Target, a phage tail assembly protein (possibly a single domain of it): MKYILTKEYEFEGTKYTEVELNIDELTGKDVSAAKRVWAKSGNYSPLMASDSDFCIYLAAKSAKLPVEFMENLPAKDYCAIAQEVSNFLMG

Starting antibody Fv: VH: EVQLVQSGAEVKKPGESLRISCKGSGYKTLHQNYEWVRQMPGKGLEWMGDIYPYNSKTNYSPSFQGHVTISADKSISTAYLQWSSLKASDTAMYYCARGELYDPSIFEYWGQGTLVTVSS VL: DIVMTQTPLSLPVTPGEPASISCKSSQSLLIENAGSSALTWYLQKPGQSPQLLIYWASERASGVPDRFSGSGSGTDFTLKISRVEAEDVGVYYCQNVYEKPWTFGQGTKLEIK

In silico complex, binder last:
Amino acid sequence: MKYILTKEYEFEGTKYTEVELNIDELTGKDVSAAKRVWAKSGNYSPLMASDSDFCIYLAAKSAKLPVEFMENLPAKDYCAIAQEVSNFLMG
Amino acid sequence: EVQLVQSGAEVKKPGESLRISCKGSGYKTLHQNYEWVRQMPGKGLEWMGDIYPYNSKTNYSPSFQGHVTISADKSISTAYLQWSSLKASDTAMYYCARGELYDPSIFEYWGQGTLVTVSS
Amino acid sequence: DIVMTQTPLSLPVTPGEPASISCKSSQSLLIENAGSSALTWYLQKPGQSPQLLIYWASERASGVPDRFSGSGSGTDFTLKISRVEAEDVGVYYCQNVYEKPWTFGQGTKLEIK
Repeated sequence: MKYILTKEYEFEGTKYTEVELNIDELTGKDVSAAKRVWAKSGNYSPLMASDSDFCIYLAAKSAKLPVEFMENLPAKDYCAIAQEVSNFLMG
Repeated sequence: EVQLVQSGAEVKKPGESLRISCKGSGYKTLHQNYEWVRQMPGKGLEWMGDIYPYNSKTNYSPSFQGHVTISADKSISTAYLQWSSLKASDTAMYYCARGELYDPSIFEYWGQGTLVTVSS
Repeated sequence: DIVMTQTPLSLPVTPGEPASISCKSSQSLLIENAGSSALTWYLQKPGQSPQLLIYWASERASGVPDRFSGSGSGTDFTLKISRVEAEDVGVYYCQNVYEKPWTFGQGTKLEIK
């Protein structure tokens, strides 16, 4: 899906107005791989599909962008993107 | 396509300085380390250290701390490995590597290696 | 530093036969919340750079044939080749990726006898 940012966003010298989230191309293998790395960082959640930080990790992977891209977004865009992934996994 | 291209082979004498390079392409993020790995002739792989190009933070294996310098120029996506005074025991193949974008602990991308020969 | 110990160091194999390589770590590599161990295997073919083979102890990297498998957890790990082919010749390394320094095993040289 194409997510329109609330404002122009610059990351590592490139300007973005939108983010292509290929959430429907994620597989269970992608989720399991993300879980391993997320856990190795010391994170834990009893319901990962509703954890915004875990969902942002998957969003970055679906967009083929660094996790830091998502972490530095305006808070409204960050939360909206996390919600899209959470809705996809739980819906 | 992700590529790591290292500088060419070097033939040096003891006491000379040297800087070798590893240039990344297709993989432009500043948020993954450049890893350096030594392989002495006929020997195994040894992790030397790394650099996080975003902030230039380095980590060295205790075996290499103080013996080499790792640096980066993030404007040209390049990492460096440097000696101020080479020794014959520095004769080895030197590889750079970078982690997979979403799991930095997996060295998925490797340079072709730089052979450094230090002899009298 | 985590010490990685491989056995055997030299492994001559008849083509078509299985091969097995052991890797032991001086401390557990298990990431408990992941239920997986932070252990990577590489193959370095003659004259080439190392290439990723297995990660997280048992996951095959892209393009790696299914005759390669990794198993084990904690401190004891095994790489198996169900049917060795001539292209499998090279040196196999396990690597600790639990914590820095990212130490390697000594290598196991697989060769055709």

The site is largely helical. In the starting design, the light chain meets target R36, A39 and K40, while heavy-chain CDR-H3 lies against target V37, Y57, A60, K61 and L65, and CDR-H1 reaches target E12 and E68. Residues are numbered sequentially along each chain. All structures and outcomes here are predictions, not experimental results.

## Design 1: light-chain S36L

As a result of light-chain S36L, much of the predicted affinity is lost. The original CDR-L1 serine rests against target R36, and the leucine variant has no reliable pose. A bulky nonpolar side chain may fit poorly beside this arginine.

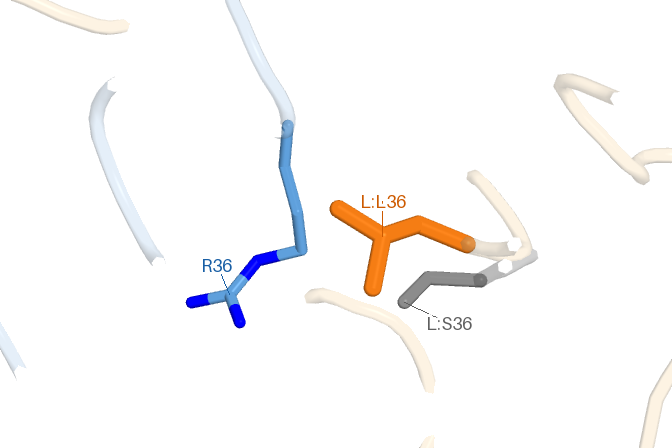
Light-chain S36L laid onto the earlier pose near target R36, with the old side chain gray, the new one orange and the target blue. These views use one predicted model apiece and draw its polar contacts as dashes; some don't hold up in repeat predictions, and the text doesn't count them.

## Design 2: light-chain A38Y

Predicted binding by the light-chain A38Y variant trails that of the running best. The CDR-L1 alanine only grazes target K40, whereas tyrosine packs against it and hydrogen-bonds to the backbone of target R36 and K40. The added contacts do not explain the decline, though accommodating the large ring may carry a cost.

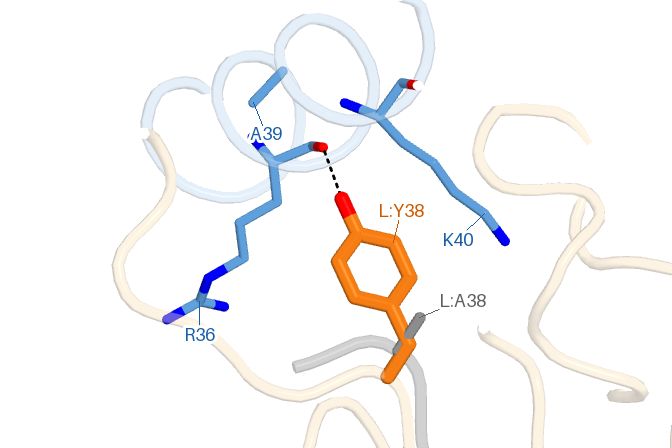
Light-chain A38Y with target R36, A39 and K40.

## Design 3: heavy-chain Y102R

Heavy-chain Y102R is expected to make the binder stick less tightly. This CDR-H3 tyrosine lies against target Y57, A60, K61 and L65 and hydrogen-bonds to the target backbone. Arginine keeps only the K61 contact and adds a salt bridge to target D30. Despite further new contacts at target K29 and K64, the ring's broad fit appears to be worth more.

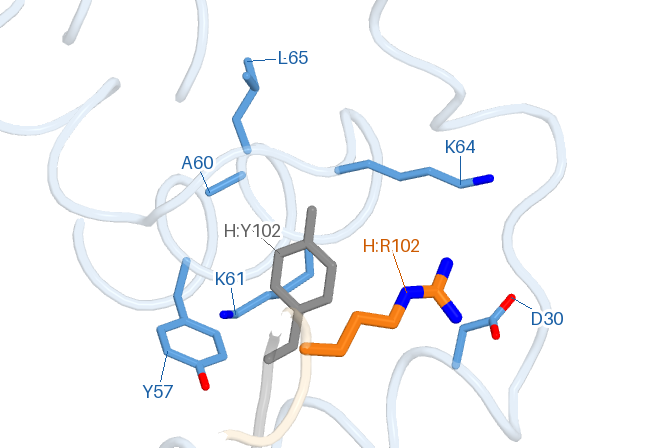
Heavy-chain Y102R with target D30, Y57, A60, K61, K64 and L65.

## Design 4: heavy-chain D103G

With heavy-chain D103G, predicted affinity falls sharply. The CDR-H3 aspartate packs against target V37, and the glycine variant cannot be placed with confidence. Removing the side chain may both cost that contact and loosen the loop carrying heavy-chain Y102.

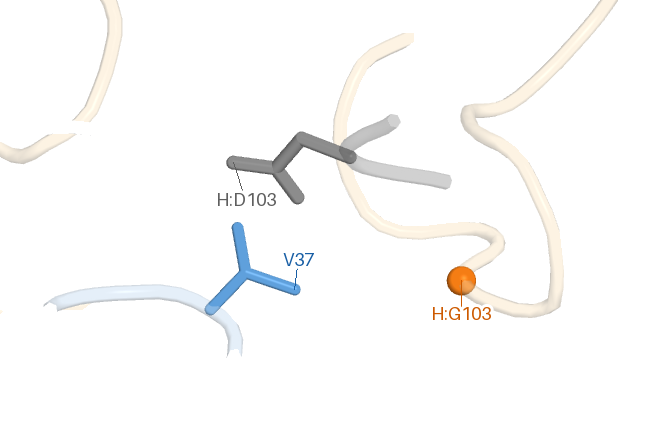
Heavy-chain D103G laid onto the earlier pose near target V37.

## Design 5: heavy-chain D103M + light-chain S36E

Modelled binding by the heavy-chain D103M + light-chain S36E variant falls far behind that of the running best. The original residues touch target V37 and R36, respectively. Methionine could in principle suit valine, and glutamate arginine, yet no dependable pose emerges. Either longer side chain could be responsible.

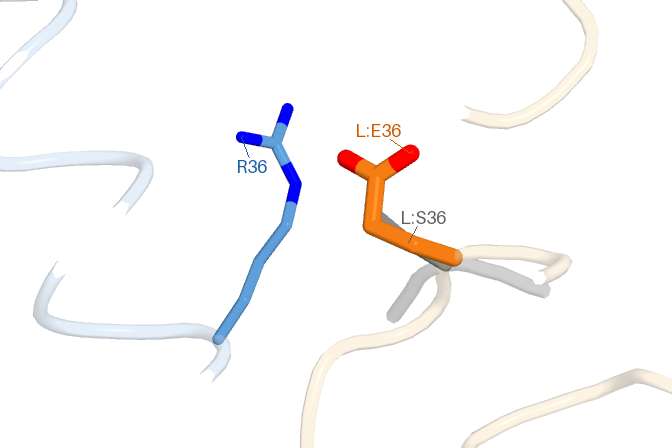
Light-chain S36E with target R36.

## Design 6: light-chain E59D + V97L

Put simply, light-chain E59D + V97L loosens the predicted grip. In CDR-L2, the shorter aspartate keeps the salt bridge to target R36 but loses glutamate's packing against it. In CDR-L3, leucine preserves the backbone hydrogen bond to target K40. The heavy chain gains contacts at target E12, K40 and K64, while its Y102 stops packing against target Y57. Neither change can be blamed individually.

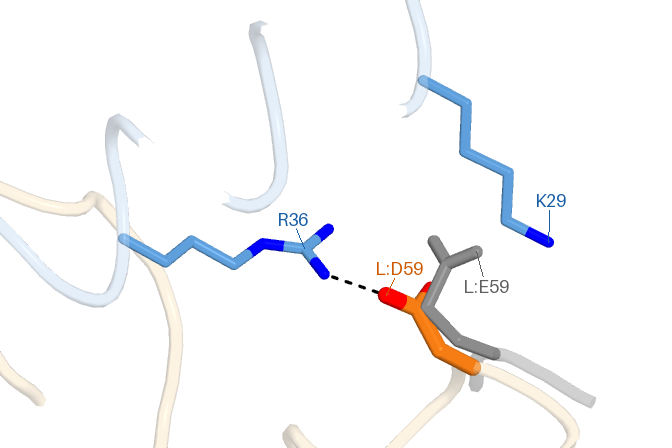
Light-chain E59D with target K29 and R36.

## Design 7: heavy-chain K28S

As a result of heavy-chain K28S, predicted affinity is gained, and this design becomes the running best. The CDR-H1 lysine has no stable target contact, and serine only brushes target P66. Elsewhere, heavy-chain H31 now packs against target E12 and P66, and heavy-chain Y52 hydrogen-bonds to target E68, although heavy-chain Y102 loses its packing with target Y57. The small, uncharged residue probably lets the loop settle closer.

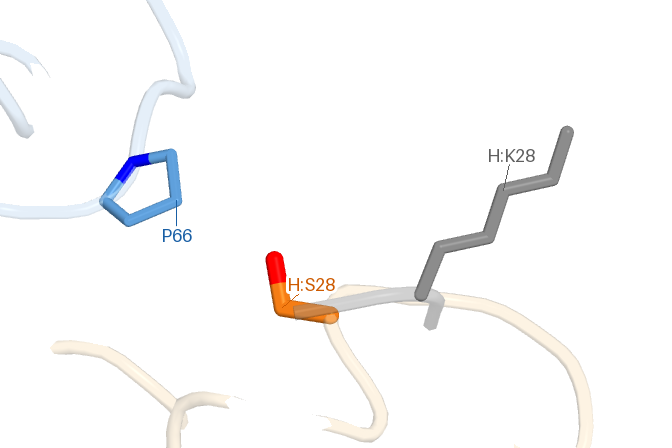
Heavy-chain K28S with target P66.

## Design 8: light-chain I31L

Computed binding by the light-chain I31L variant is weaker than that of the running best. Isoleucine in CDR-L1 touches target A39 and K40, while leucine reaches only K40. The two are the same size, so branching near the backbone may be what maintains the A39 contact.

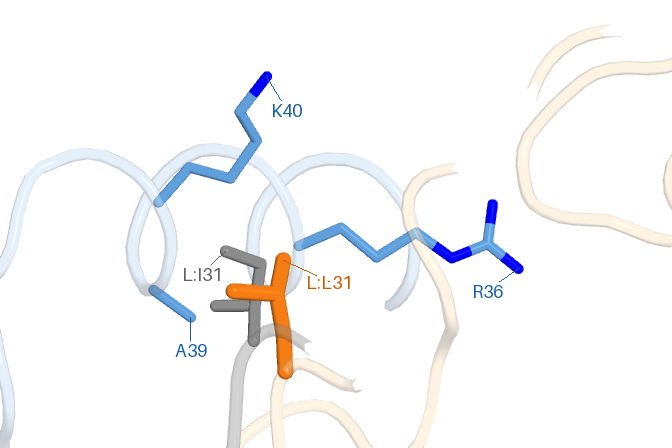
Light-chain I31L with target R36, A39 and K40.

## Design 9: light-chain V97I

Light-chain V97I is predicted to leave the binder sticking much as before, and it is not kept. Both residues hydrogen-bond to target K40 through their backbone, which plausibly makes the extra carbon unimportant. Heavy-chain S105 gains a hydrogen bond to target K40, while light-chain E59 loses packing against target R36.

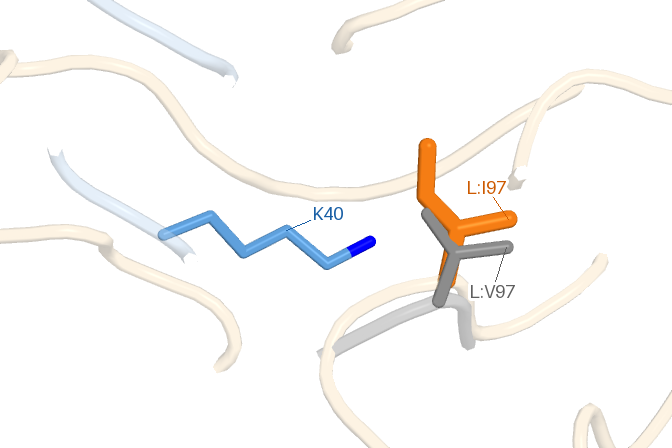
Light-chain V97I with target K40.

## Design 10: heavy-chain G99D

With heavy-chain G99D, predicted affinity rises, and the change joins K28S in the running best. Neither residue at this CDR-H3 position touches the target consistently, but heavy-chain Y52 now packs against target E68. The benefit seems indirect, perhaps because replacing glycine restrains the loop.

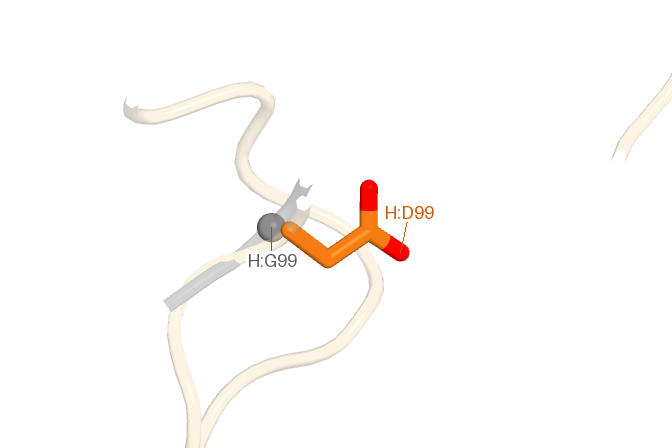
Heavy-chain G99D, with no target residue close enough to be drawn.

## Design 11: heavy-chain Y54D + D103G

Predicted binding by the heavy-chain Y54D + D103G variant lags far behind that of the running best, with no trustworthy pose. The CDR-H2 tyrosine had packed against target E68 and hydrogen-bonded to target N72, and the CDR-H3 aspartate had touched target V37. A new acid near target E68 could be repelled, but D103G alone already causes a large predicted loss, so the effect of Y54D is unresolved.

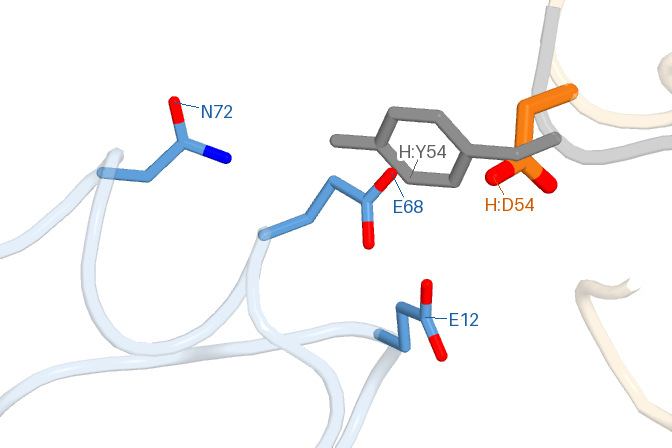
Heavy-chain Y54D laid onto the earlier pose near target E12, E68 and N72.

## Design 12: heavy-chain Y34F + light-chain I31V

Heavy-chain Y34F + light-chain I31V leaves the modelled grip about the same, and neither change is retained. Heavy-chain position 34, in CDR-H1, makes no lasting target contact with either ring. Valine keeps isoleucine's contacts with target A39 and K40, consistent with a preference for branching near the backbone.

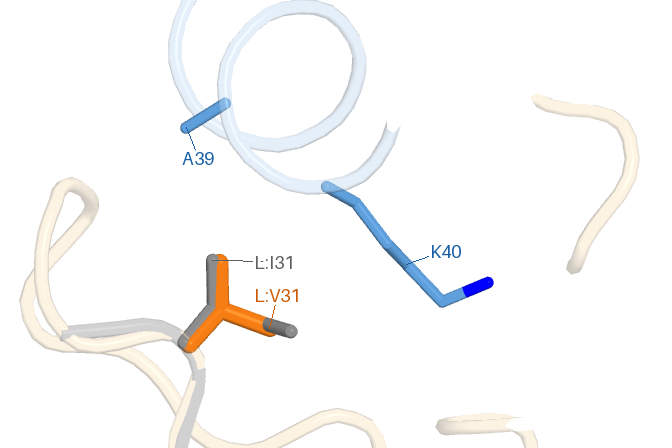
Light-chain I31V with target A39 and K40.

## Design 13: heavy-chain Y52I + light-chain S36D

As a result of heavy-chain Y52I + light-chain S36D, predicted affinity is lost. Aspartate replaces serine's hydrogen bond to target R36 with a salt bridge, but isoleucine in CDR-H2 gives up tyrosine's hydrogen bond and packing with target E68. CDR-H1 also rearranges, with heavy-chain T29 and L30 gaining target contacts as H31 loses them. Disruption around target E68 is a plausible cause, though neither change is tested alone.

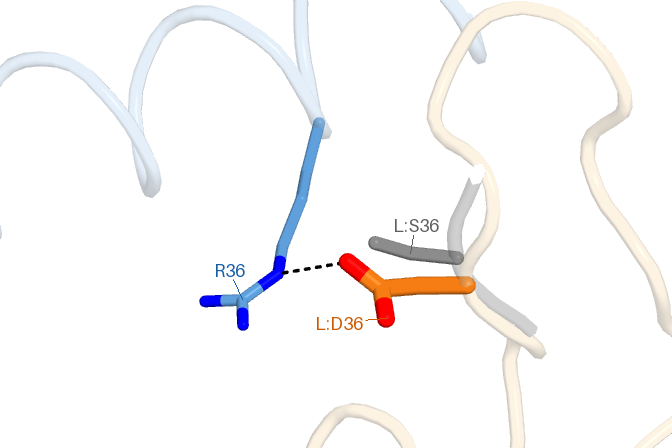
Light-chain S36D with target R36.

## Design 14: heavy-chain S28K + Y102D

Computed binding by the heavy-chain S28K + Y102D variant is far weaker than that of the running best. Aspartate forms a salt bridge with target K61 but abandons tyrosine's contacts with target Y57, A60 and L65. The restored lysine touches target K64, and heavy-chain H31 loses contacts with target E12 and E68, despite gains elsewhere at target F11 and E12. Designs 3 and 7 suggest that both changes contribute.

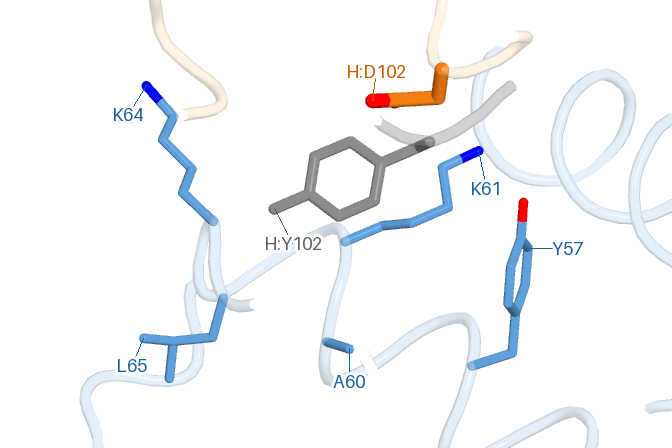
Heavy-chain Y102D with target Y57, A60, K61, K64 and L65.

## Design 15: light-chain A38P + W102Y

Put simply, light-chain A38P + W102Y makes the binder stick more tightly in the prediction, and both changes enter the running best. Proline packs against target K40, which alanine only grazed, while the CDR-L3 tyrosine, like the tryptophan before it, hardly reaches that lysine. Heavy-chain S105 also gains packing against target K40, and light-chain S36 loses contact with target R36. A compact ring may fit at light-chain position 38 where tyrosine did not, but the credit belongs to the pair.

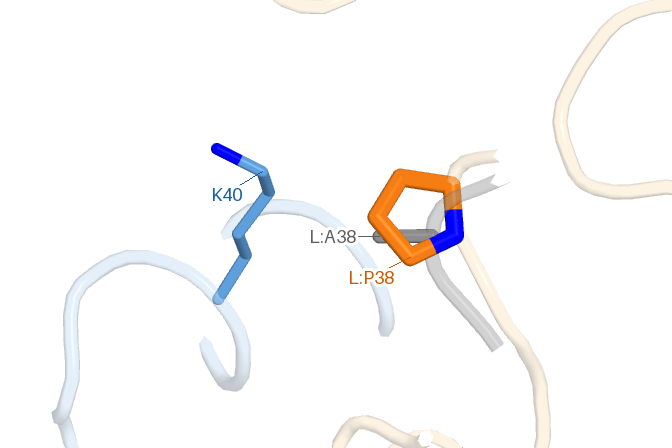
Light-chain A38P with target K40.

## Design 16: heavy-chain Y27L

With heavy-chain Y27L, predicted affinity is neither gained nor lost, and the tyrosine stays. Leucine drops this CDR-H1 residue's hydrogen bond to target Y16 and forms no steady replacement, suggesting that the bond contributes little.

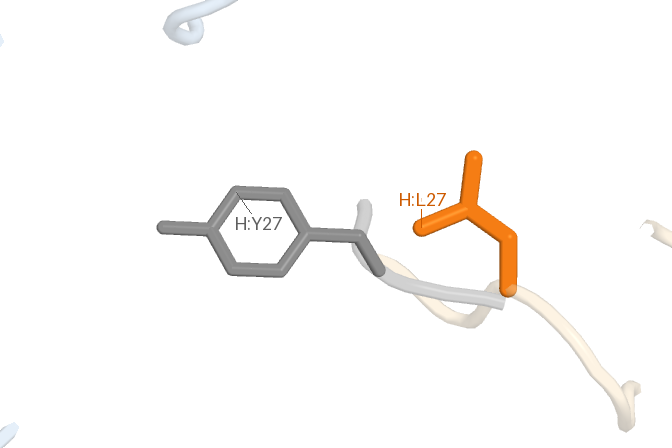
Heavy-chain Y27L, with the old binder laid onto the new pose and no target residue close enough to be drawn.

## Design 17: heavy-chain Y54R

Predicted binding by the heavy-chain Y54R variant trails that of the running best. Arginine still packs against target E68 and adds a salt bridge to target E12, but the hydrogen bond to target N72 disappears. A flexible charged side chain seems a poor substitute for the ring and its hydroxyl.

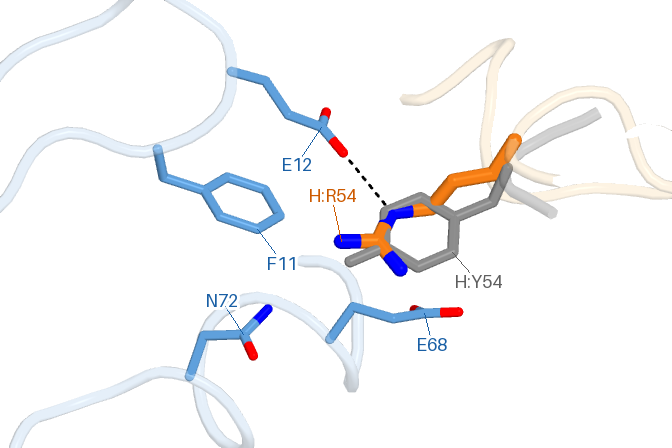
Heavy-chain Y54R with target F11, E12, E68 and N72.

## Design 18: heavy-chain S105D

Heavy-chain S105D is expected to make the binder hold less tightly. In CDR-H3, aspartate exchanges serine's packing against target K40 for a salt bridge, and heavy-chain P104 gains contact with target V37. These contacts leave the decline unexplained, although stripping water from the added charge may cost more than the bridge returns.

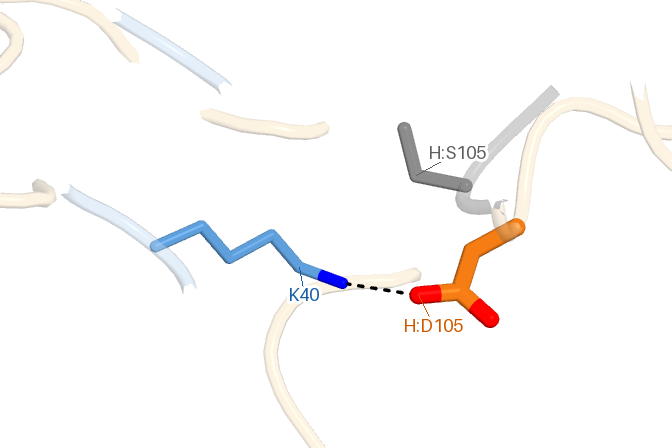
Heavy-chain S105D with target K40.

## The best design and what the target favors

Design 15 is the best overall, carrying heavy-chain K28S + G99D and light-chain A38P + W102Y. It has a confidently modelled interface and is predicted to bind far better than the starting design.

Final sequence: VH: EVQLVQSGAEVKKPGESLRISCKGSGYSTLHQNYEWVRQMPGKGLEWMGDIYPYNSKTNYSPSFQGHVTISADKSISTAYLQWSSLKASDTAMYYCARDELYDPSIFEYWGQGTLVTVSS VL: DIVMTQTPLSLPVTPGEPASISCKSSQSLLIENAGSSPLTWYLQKPGQSPQLLIYWASERASGVPDRFSGSGSGTDFTLKISRVEAEDVGVYYCQNVYEKPYTFGQGTKLEIK

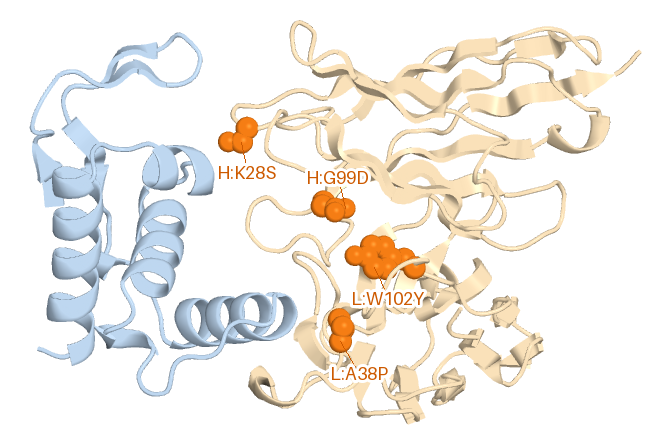
The final complex, with the target pale blue, the binder pale orange and side chains that differ from the start as orange spheres.

On the heavy chain, the predictions favor tyrosine at 102 against target A60, K61, K64 and L65, and aspartate at 103 beside target V37. Target E12, P66, E68 and N72 are served by heavy-chain H31, Y52 and Y54, whose rings combine packing with hydrogen bonds. Serine at heavy-chain 28 and aspartate at 99 appear to help indirectly, and serine is preferred to aspartate at 105.

Around target R36, A39 and K40, the predictions favor isoleucine or valine at light-chain 31, a small residue at 36, and proline at 38 together with tyrosine at 102. Light-chain W56 and E59 stay against target R36, and light-chain 97 accepts valine or isoleucine while its backbone bonds to target K40.

The predictions disfavor glycine at heavy-chain 103, bulky side chains at light-chain 36 or 38, and trading an interface tyrosine for a charge. Every variant with a new salt bridge is predicted to bind less well, so this site appears to reward close fit more than added charge pairing.